The starting design is a nanobody of 121 residues, and the prediction finds no settled place for it on its target, the DOMON domain of mouse ferric-chelate reductase 1. Every structure and outcome here is computed, and nothing has been measured in a laboratory.

The target sequence is: EPACVFLSFTRDNQSVMVEMSGPSDGYVSFAFSHDQWMGDDDAYLCIREDQTVDIQPSYLTGRSYPVMDSRGTLEDMAWRLADGVIQCSFRRNITLPEAKNRFVLNESYYIFFAEG

The starting nanobody is: QVQLQESGGGLVQPGGSLRLSCAASGFTFSRNSMSWVRQAPGEGREWVSSIISDGSKIWYADSVKGRFTIARDNVKNTLYLLMDSLKSDDTAVYYCAKPDRSGRYGLGMYWGQGTQVTVSS

Backbone model:
Amino acid sequence: EPACVFLSFTRDNQSVMVEMSGPSDGYVSFAFSHDQWMGDDDAYLCIREDQTVDIQPSYLTGRSYPVMDSRGTLEDMAWRLADGVIQCSFRRNITLPEAKNRFVLNESYYIFFAEG
Amino acid sequence: QVQLQESGGGLVQPGGSLRLSCAASGFTFSRNSMSWVRQAPGEGREWVSSIISDGSKIWYADSVKGRFTIARDNVKNTLYLLMDSLKSDDTAVYYCAKPDRSGRYGLGMYWGQGTQVTVSS
């Protein structure tokens, strides 16, 4: 069976649980965007590092590779490498008043999804 | 400061069972996902299982699925790994791990000291 890609959001009153998965040989990522063009986007990467996984929030400027950010905005991070699949989950608050490049997750956005 | 202390390892015959515990302090255990990771002699670390903060999502590596059970007690700040049907391939040091939220790029997990599990044939 071909490897599937998956992105899921589950909301409670104050936060969103995010799950993403894809083929285990590289990475999976997604970004929220205000428009259909890459640039000034709130992004998240799920990256294989040998036998572990790195979950990286980042910021997309549209002109270069992602600018990596700290994990301080992410809670409840977990990952899985099994069945040929890399999978990441984390929780993020809907509003992050101290995080300058993070979108408020109470509005509609375009989503870019990529795997490598 | 974050402290993770594993216990419950030992020597067991194939087919036997063990229960590992990890006592956690220095952070809000109930708001953090937790994982078990193991390292066999001469090999890299291998992820075993993860459980999110409220226990509602649990994941296992293929090599242990159906044999190991992860659980957590958020009142006692303790993570458990119940290991059944142990095989020689399960011989390893088992580590309790928590995600590192402190903000340095490239840092992933805090680890305990580990507890040795030996399955002798």

Residues are numbered sequentially along each chain, not by an antibody scheme. Each mutant is made from the best design so far, the incumbent, and compared with it.

What happens with N to W at position 32, in the binder's CDR1?

N32 has no dependable partner, since the nanobody has no defined pose. The mutant fares just as poorly in the prediction, and the starting design stays. The large aromatic side chain is not enough to settle the binder anywhere.

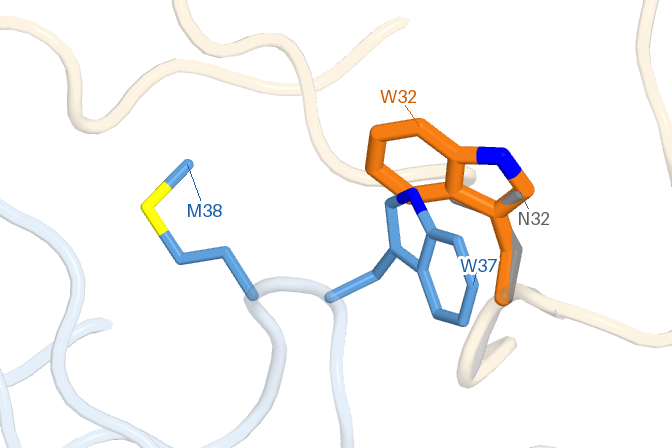
N to W at position 32 near target W37 and M38, with the old binder overlaid on the new pose, the old side chain gray, the new one orange and target residues blue. Each close-up shows one of several predicted models, with close polar atoms joined by dashes; only those that persist from model to model count as bonds in the text.

What about K to F at position 57, in CDR2?

K57 likewise has no reliable contacts. Predicted affinity remains equally poor, and the substitution is dropped. Trading a positive charge for a hydrophobic ring leaves the placement as uncertain as before.

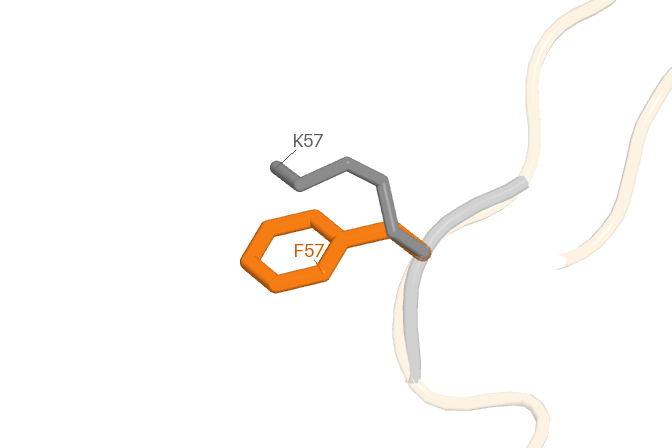
K to F at position 57, with the old binder overlaid on the new pose and no target residue near enough to draw.

How does CDR3 respond to P to I at position 99, L to G at position 107 and M to Q at position 109 together?

None of the old residues has a definite partner. Predicted affinity rises, and this mutant becomes the incumbent. The binder now has a pose on the target's strands, with I99 against target I55, M77 and W79. Q109 rests on W79 and hydrogen-bonds to it and to the backbone of target V53, while G107 makes no consistent contact. Covering a hydrophobic patch and adding hydrogen bonds beside it probably anchors the loop, though this mutant cannot divide the credit among its substitutions.

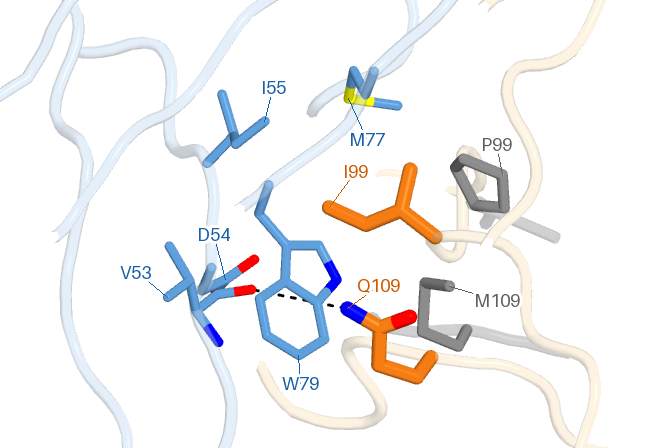
P to I at position 99 and M to Q at position 109, with target V53, D54, I55, M77 and W79.

What does R to K at position 104 do?

In CDR3, R104 only grazes target R71. Predicted affinity is about the same, so the arginine stays. The lysine just brushes target D69, and contacts gained elsewhere, including binder W59 against target S89, bring no clear benefit. This position seems too peripheral to distinguish two positive side chains.

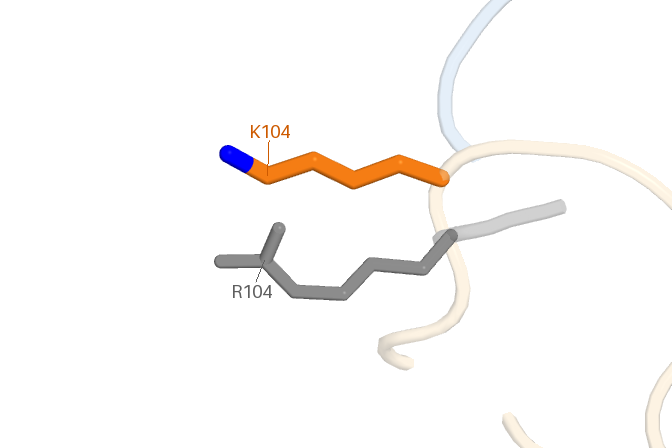
R to K at position 104, with no target residue near enough to draw.

And G to N at position 108?

G108, also in CDR3, lies at the edge of contact with target D54 and R71. The mutant comes out behind in the prediction and is set aside. The asparagine nevertheless lies against both residues and hydrogen-bonds to D54, so the local contacts do not explain the result. A side chain here may strain the loop or shift the binder, whose S33 loses its packing against target A78.

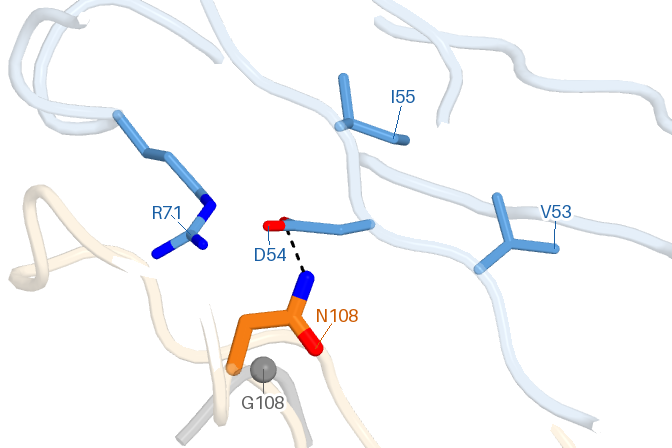
G to N at position 108, with target V53, D54, I55 and R71.

What follows from R to K at position 31, in CDR1?

R31 makes only glancing contact with target E75 and D76. Predicted affinity hardly moves, and the incumbent stands. The lysine skims D76. Elsewhere, binder Y105 gains contacts with target M68 and D69 while binder R101 loses a salt bridge to E75, so gains and losses may roughly cancel.

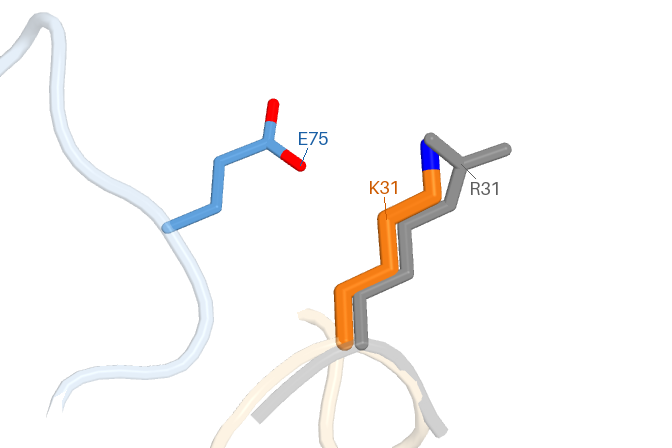
R to K at position 31, with target E75.

What is the effect of S to K at position 53, in CDR2?

S53 hydrogen-bonds to target D76 through both its backbone and its side chain. Predicted affinity falls sharply, and the serine is kept. The mutant has no reliable pose, so there are no contacts to show why. Lysine might seem a natural partner for aspartate, but a long, positively charged side chain may suit the wider surroundings poorly.

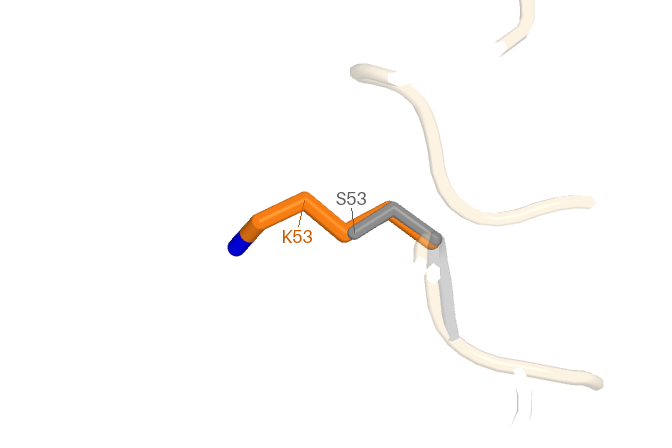
S to K at position 53, with the old binder overlaid on the new pose and no target residue near enough to draw.

How does S to A at position 33 fare?

S33, in CDR1, sits against target D76 and A78 and hydrogen-bonds to D76 through its backbone and its hydroxyl. Predicted affinity increases, making this the new incumbent. Alanine keeps the packing and the backbone bond without the hydroxyl. CDR3 also adjusts: I99 reaches target D54, while D100 and R101 lose links to target R71 and E75. A smaller side chain may fit this close approach better, and a hydroxyl's bonds do not always repay the cost of shedding water.

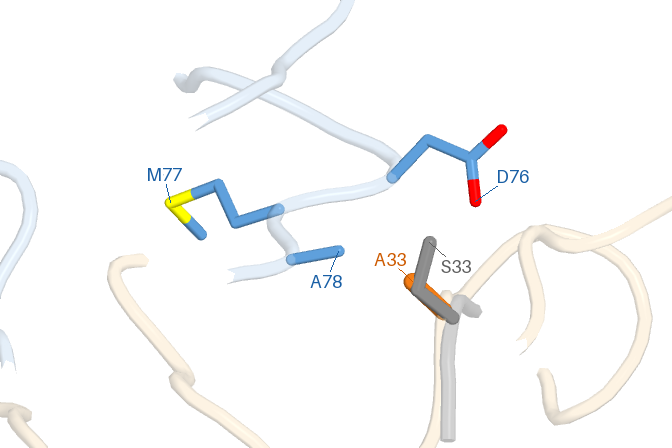
S to A at position 33, with target D76, M77 and A78.

What comes of combining R to N at position 31, K to H at position 57 and R to W at position 101?

In the incumbent these residues form salt bridges with target E75, E19 and D54, respectively. R101 also lies against target M77 and hydrogen-bonds to the backbone of I55. The mutant comes out far behind in the prediction and is discarded. It no longer holds a definite pose. Removing three positive partners of acidic residues is a plausible cause, but no single substitution can be blamed.

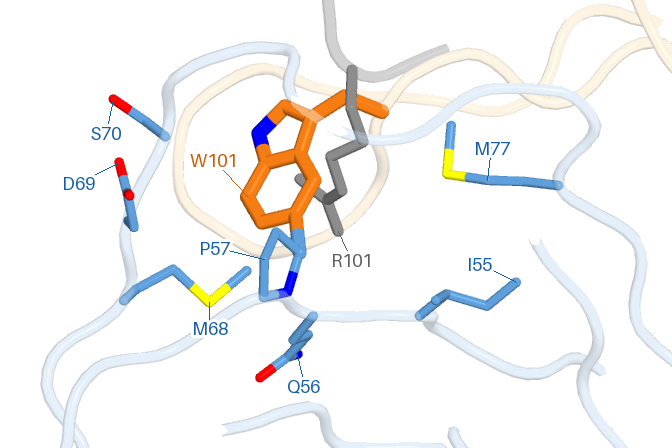
R to W at position 101, with target I55, Q56, P57, M68, D69, S70 and M77.

What about A to G at position 33?

A33 touches target D76 and A78, and its backbone hydrogen-bonds to D76. The mutant comes out ahead in the prediction, and glycine is carried forward. Only the backbone bond remains here, but binder R31 gains a backbone-to-backbone bond with D76, and binder W59 gains packing against target W79 and Q87. The progression from serine to alanine to glycine suggests that less bulk lets the surrounding surface seat more closely.

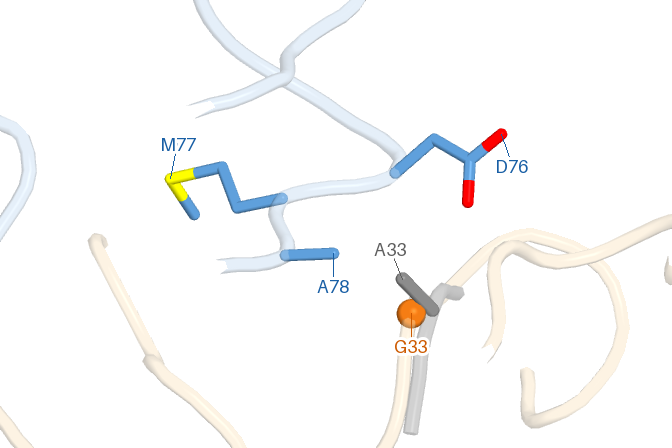
A to G at position 33, with target D76, M77 and A78.

Where does S to N at position 53 lead?

S53 still holds target D76 by backbone and side-chain hydrogen bonds. Predicted affinity is essentially unchanged, and serine remains. Asparagine keeps the backbone bond and rests against D76, which suggests that the hydroxyl's bond is replaceable.

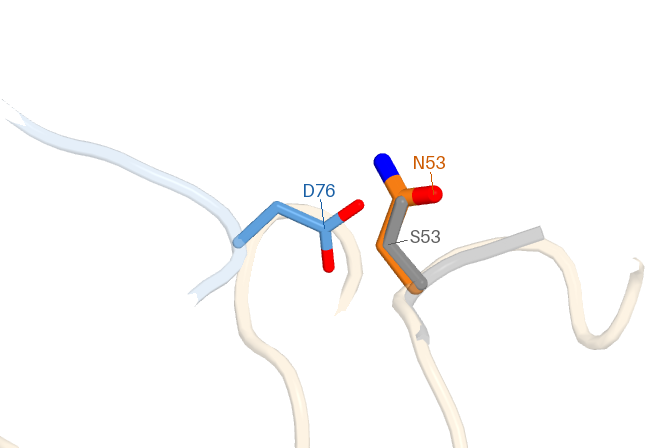
S to N at position 53, with target D76.

What happens with I to P at position 99, which restores the starting residue?

I99 nestles against target D54, I55, M77 and W79. Predicted affinity decreases, so isoleucine stays. Proline reaches only M77, and binder W59 loses contact with target A78, W79 and Q87. Tested alone, position 99 does matter to the prediction, probably because isoleucine covers the hydrophobic patch more fully than proline's compact ring.

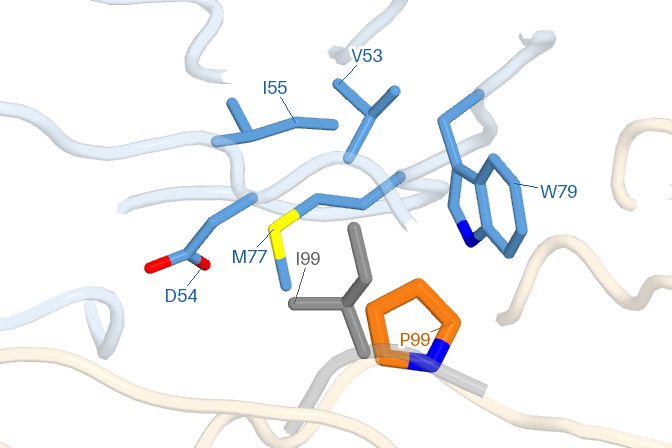
I to P at position 99, with target V53, D54, I55, M77 and W79.

And S to Y at position 53?

The serine's partner is again target D76. The mutant comes out about level in the prediction and is not adopted. Tyrosine preserves the backbone bond, lies against D76 and target R91, and hydrogen-bonds to R91. Since so large a residue fits, lysine's trouble here is more likely charge than size, perhaps repulsion from R91.

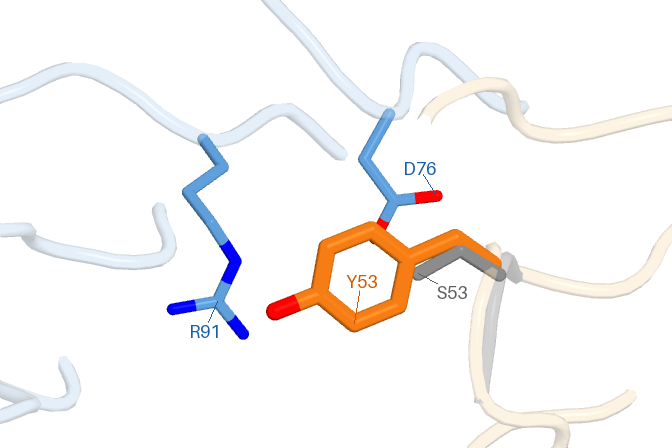
S to Y at position 53, with target D76 and R91.

How does M compare in the CDR3 loop, through I to M at position 99?

I99 contacts target D54, I55, M77 and W79. With methionine, predicted affinity falls, and the incumbent holds. The new side chain touches the same residues, but binder W59 gives up target A78 and W79 and hydrogen-bonds to E19, against which binder K57 no longer packs. Isoleucine's branched, less flexible shape may seat the binder better, so hydrophobicity alone seems insufficient.

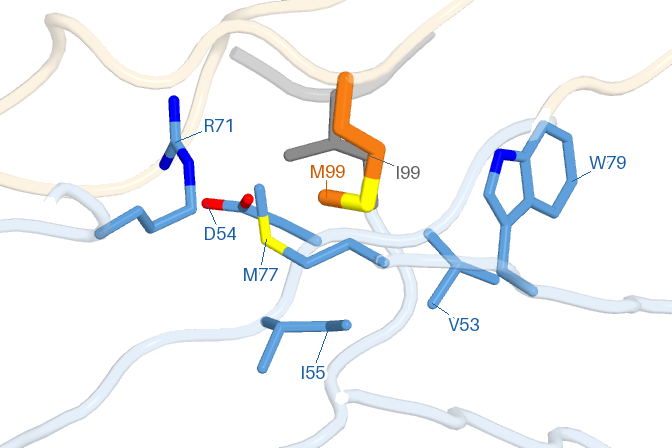
I to M at position 99, with target V53, D54, I55, R71, M77 and W79.

What does W to N at position 59, in CDR2, do?

W59 spreads across target A78, W79, R80, Q87 and S89. Predicted affinity decreases steeply, and tryptophan is retained. Asparagine reaches only R80, and binder K65 now lies near that same positive residue. The likeliest cause is the loss of a broad ring covering the strands, which a small polar side chain cannot replace.

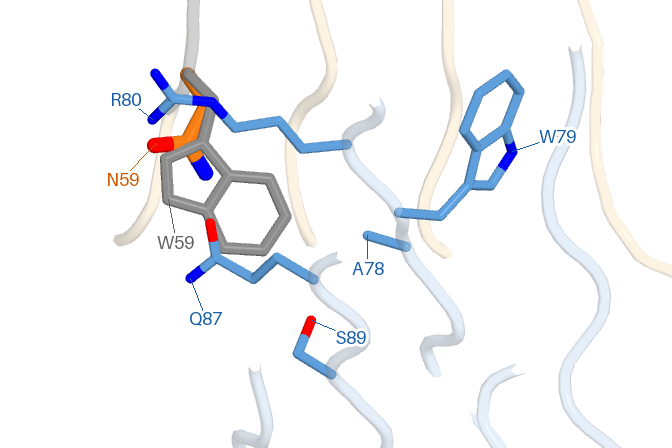
W to N at position 59, with target A78, W79, R80, Q87 and S89.

What results from N to K at position 32, S to W at position 35 and I to R at position 52 together?

All three old residues make only faint contact: in CDR1, N32 with target D76 and S35 with W79, and in CDR2, I52 with M17, D76, A78 and S89. The mutant comes out far behind in the prediction and is rejected. No dependable pose survives. Larger side chains may crowd a closely fitting surface, though their separate effects are unknown.

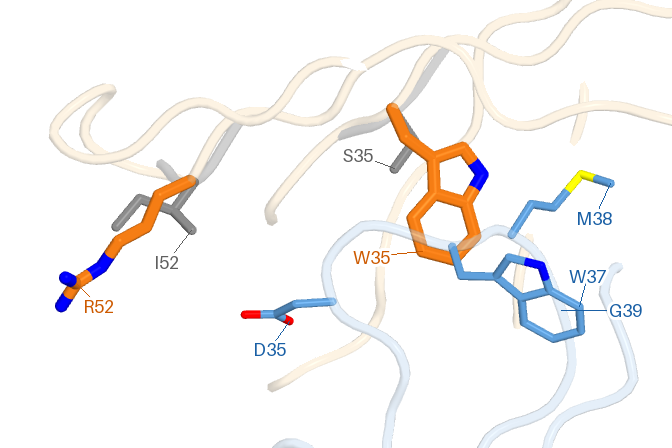
S to W at position 35 and I to R at position 52 near target D35, W37, M38 and G39, with the old binder overlaid on the new pose.

Which design is best overall?

It carries S to G at position 33, P to I at position 99, L to G at position 107 and M to Q at position 109. It comes out far ahead of the start in the prediction, although confidence in its modelled interface is only moderate.

Its sequence is: QVQLQESGGGLVQPGGSLRLSCAASGFTFSRNGMSWVRQAPGEGREWVSSIISDGSKIWYADSVKGRFTIARDNVKNTLYLLMDSLKSDDTAVYYCAKIDRSGRYGGGQYWGQGTQVTVSS

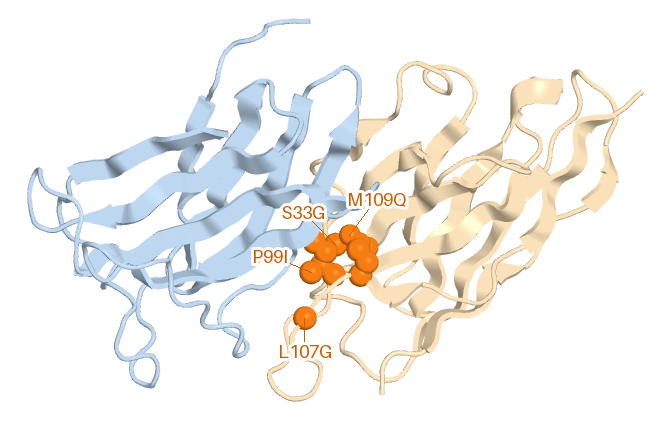
The whole final complex, with the target pale blue, the binder pale orange and side chains that differ from the start as orange spheres.

What does this target want from a binder?

The predictions favor covering the strands around target M77 and W79, with a branched hydrophobic isoleucine at binder position 99 and a broad tryptophan at 59. Framework V37 and W47 and CDR3's Q109 also lie against W79, and Q109 bonds to the backbone of target V53, though none of these is tested alone.

Beside target D76, they favor glycine at binder position 33 and a neutral residue at 53, where serine, asparagine and tyrosine all keep the backbone hydrogen bond. Positive side chains at 31, 57 and 101 pair with target E75, E19 and D54 and appear valuable as a group.

The predictions disfavor proline or methionine at binder position 99, lysine at 53, asparagine at 59 or 108, removing the three salt bridges together, and enlarging 32, 35 and 52 at once. They seem to reward the fit of the whole surface more than extra contacts at any one position.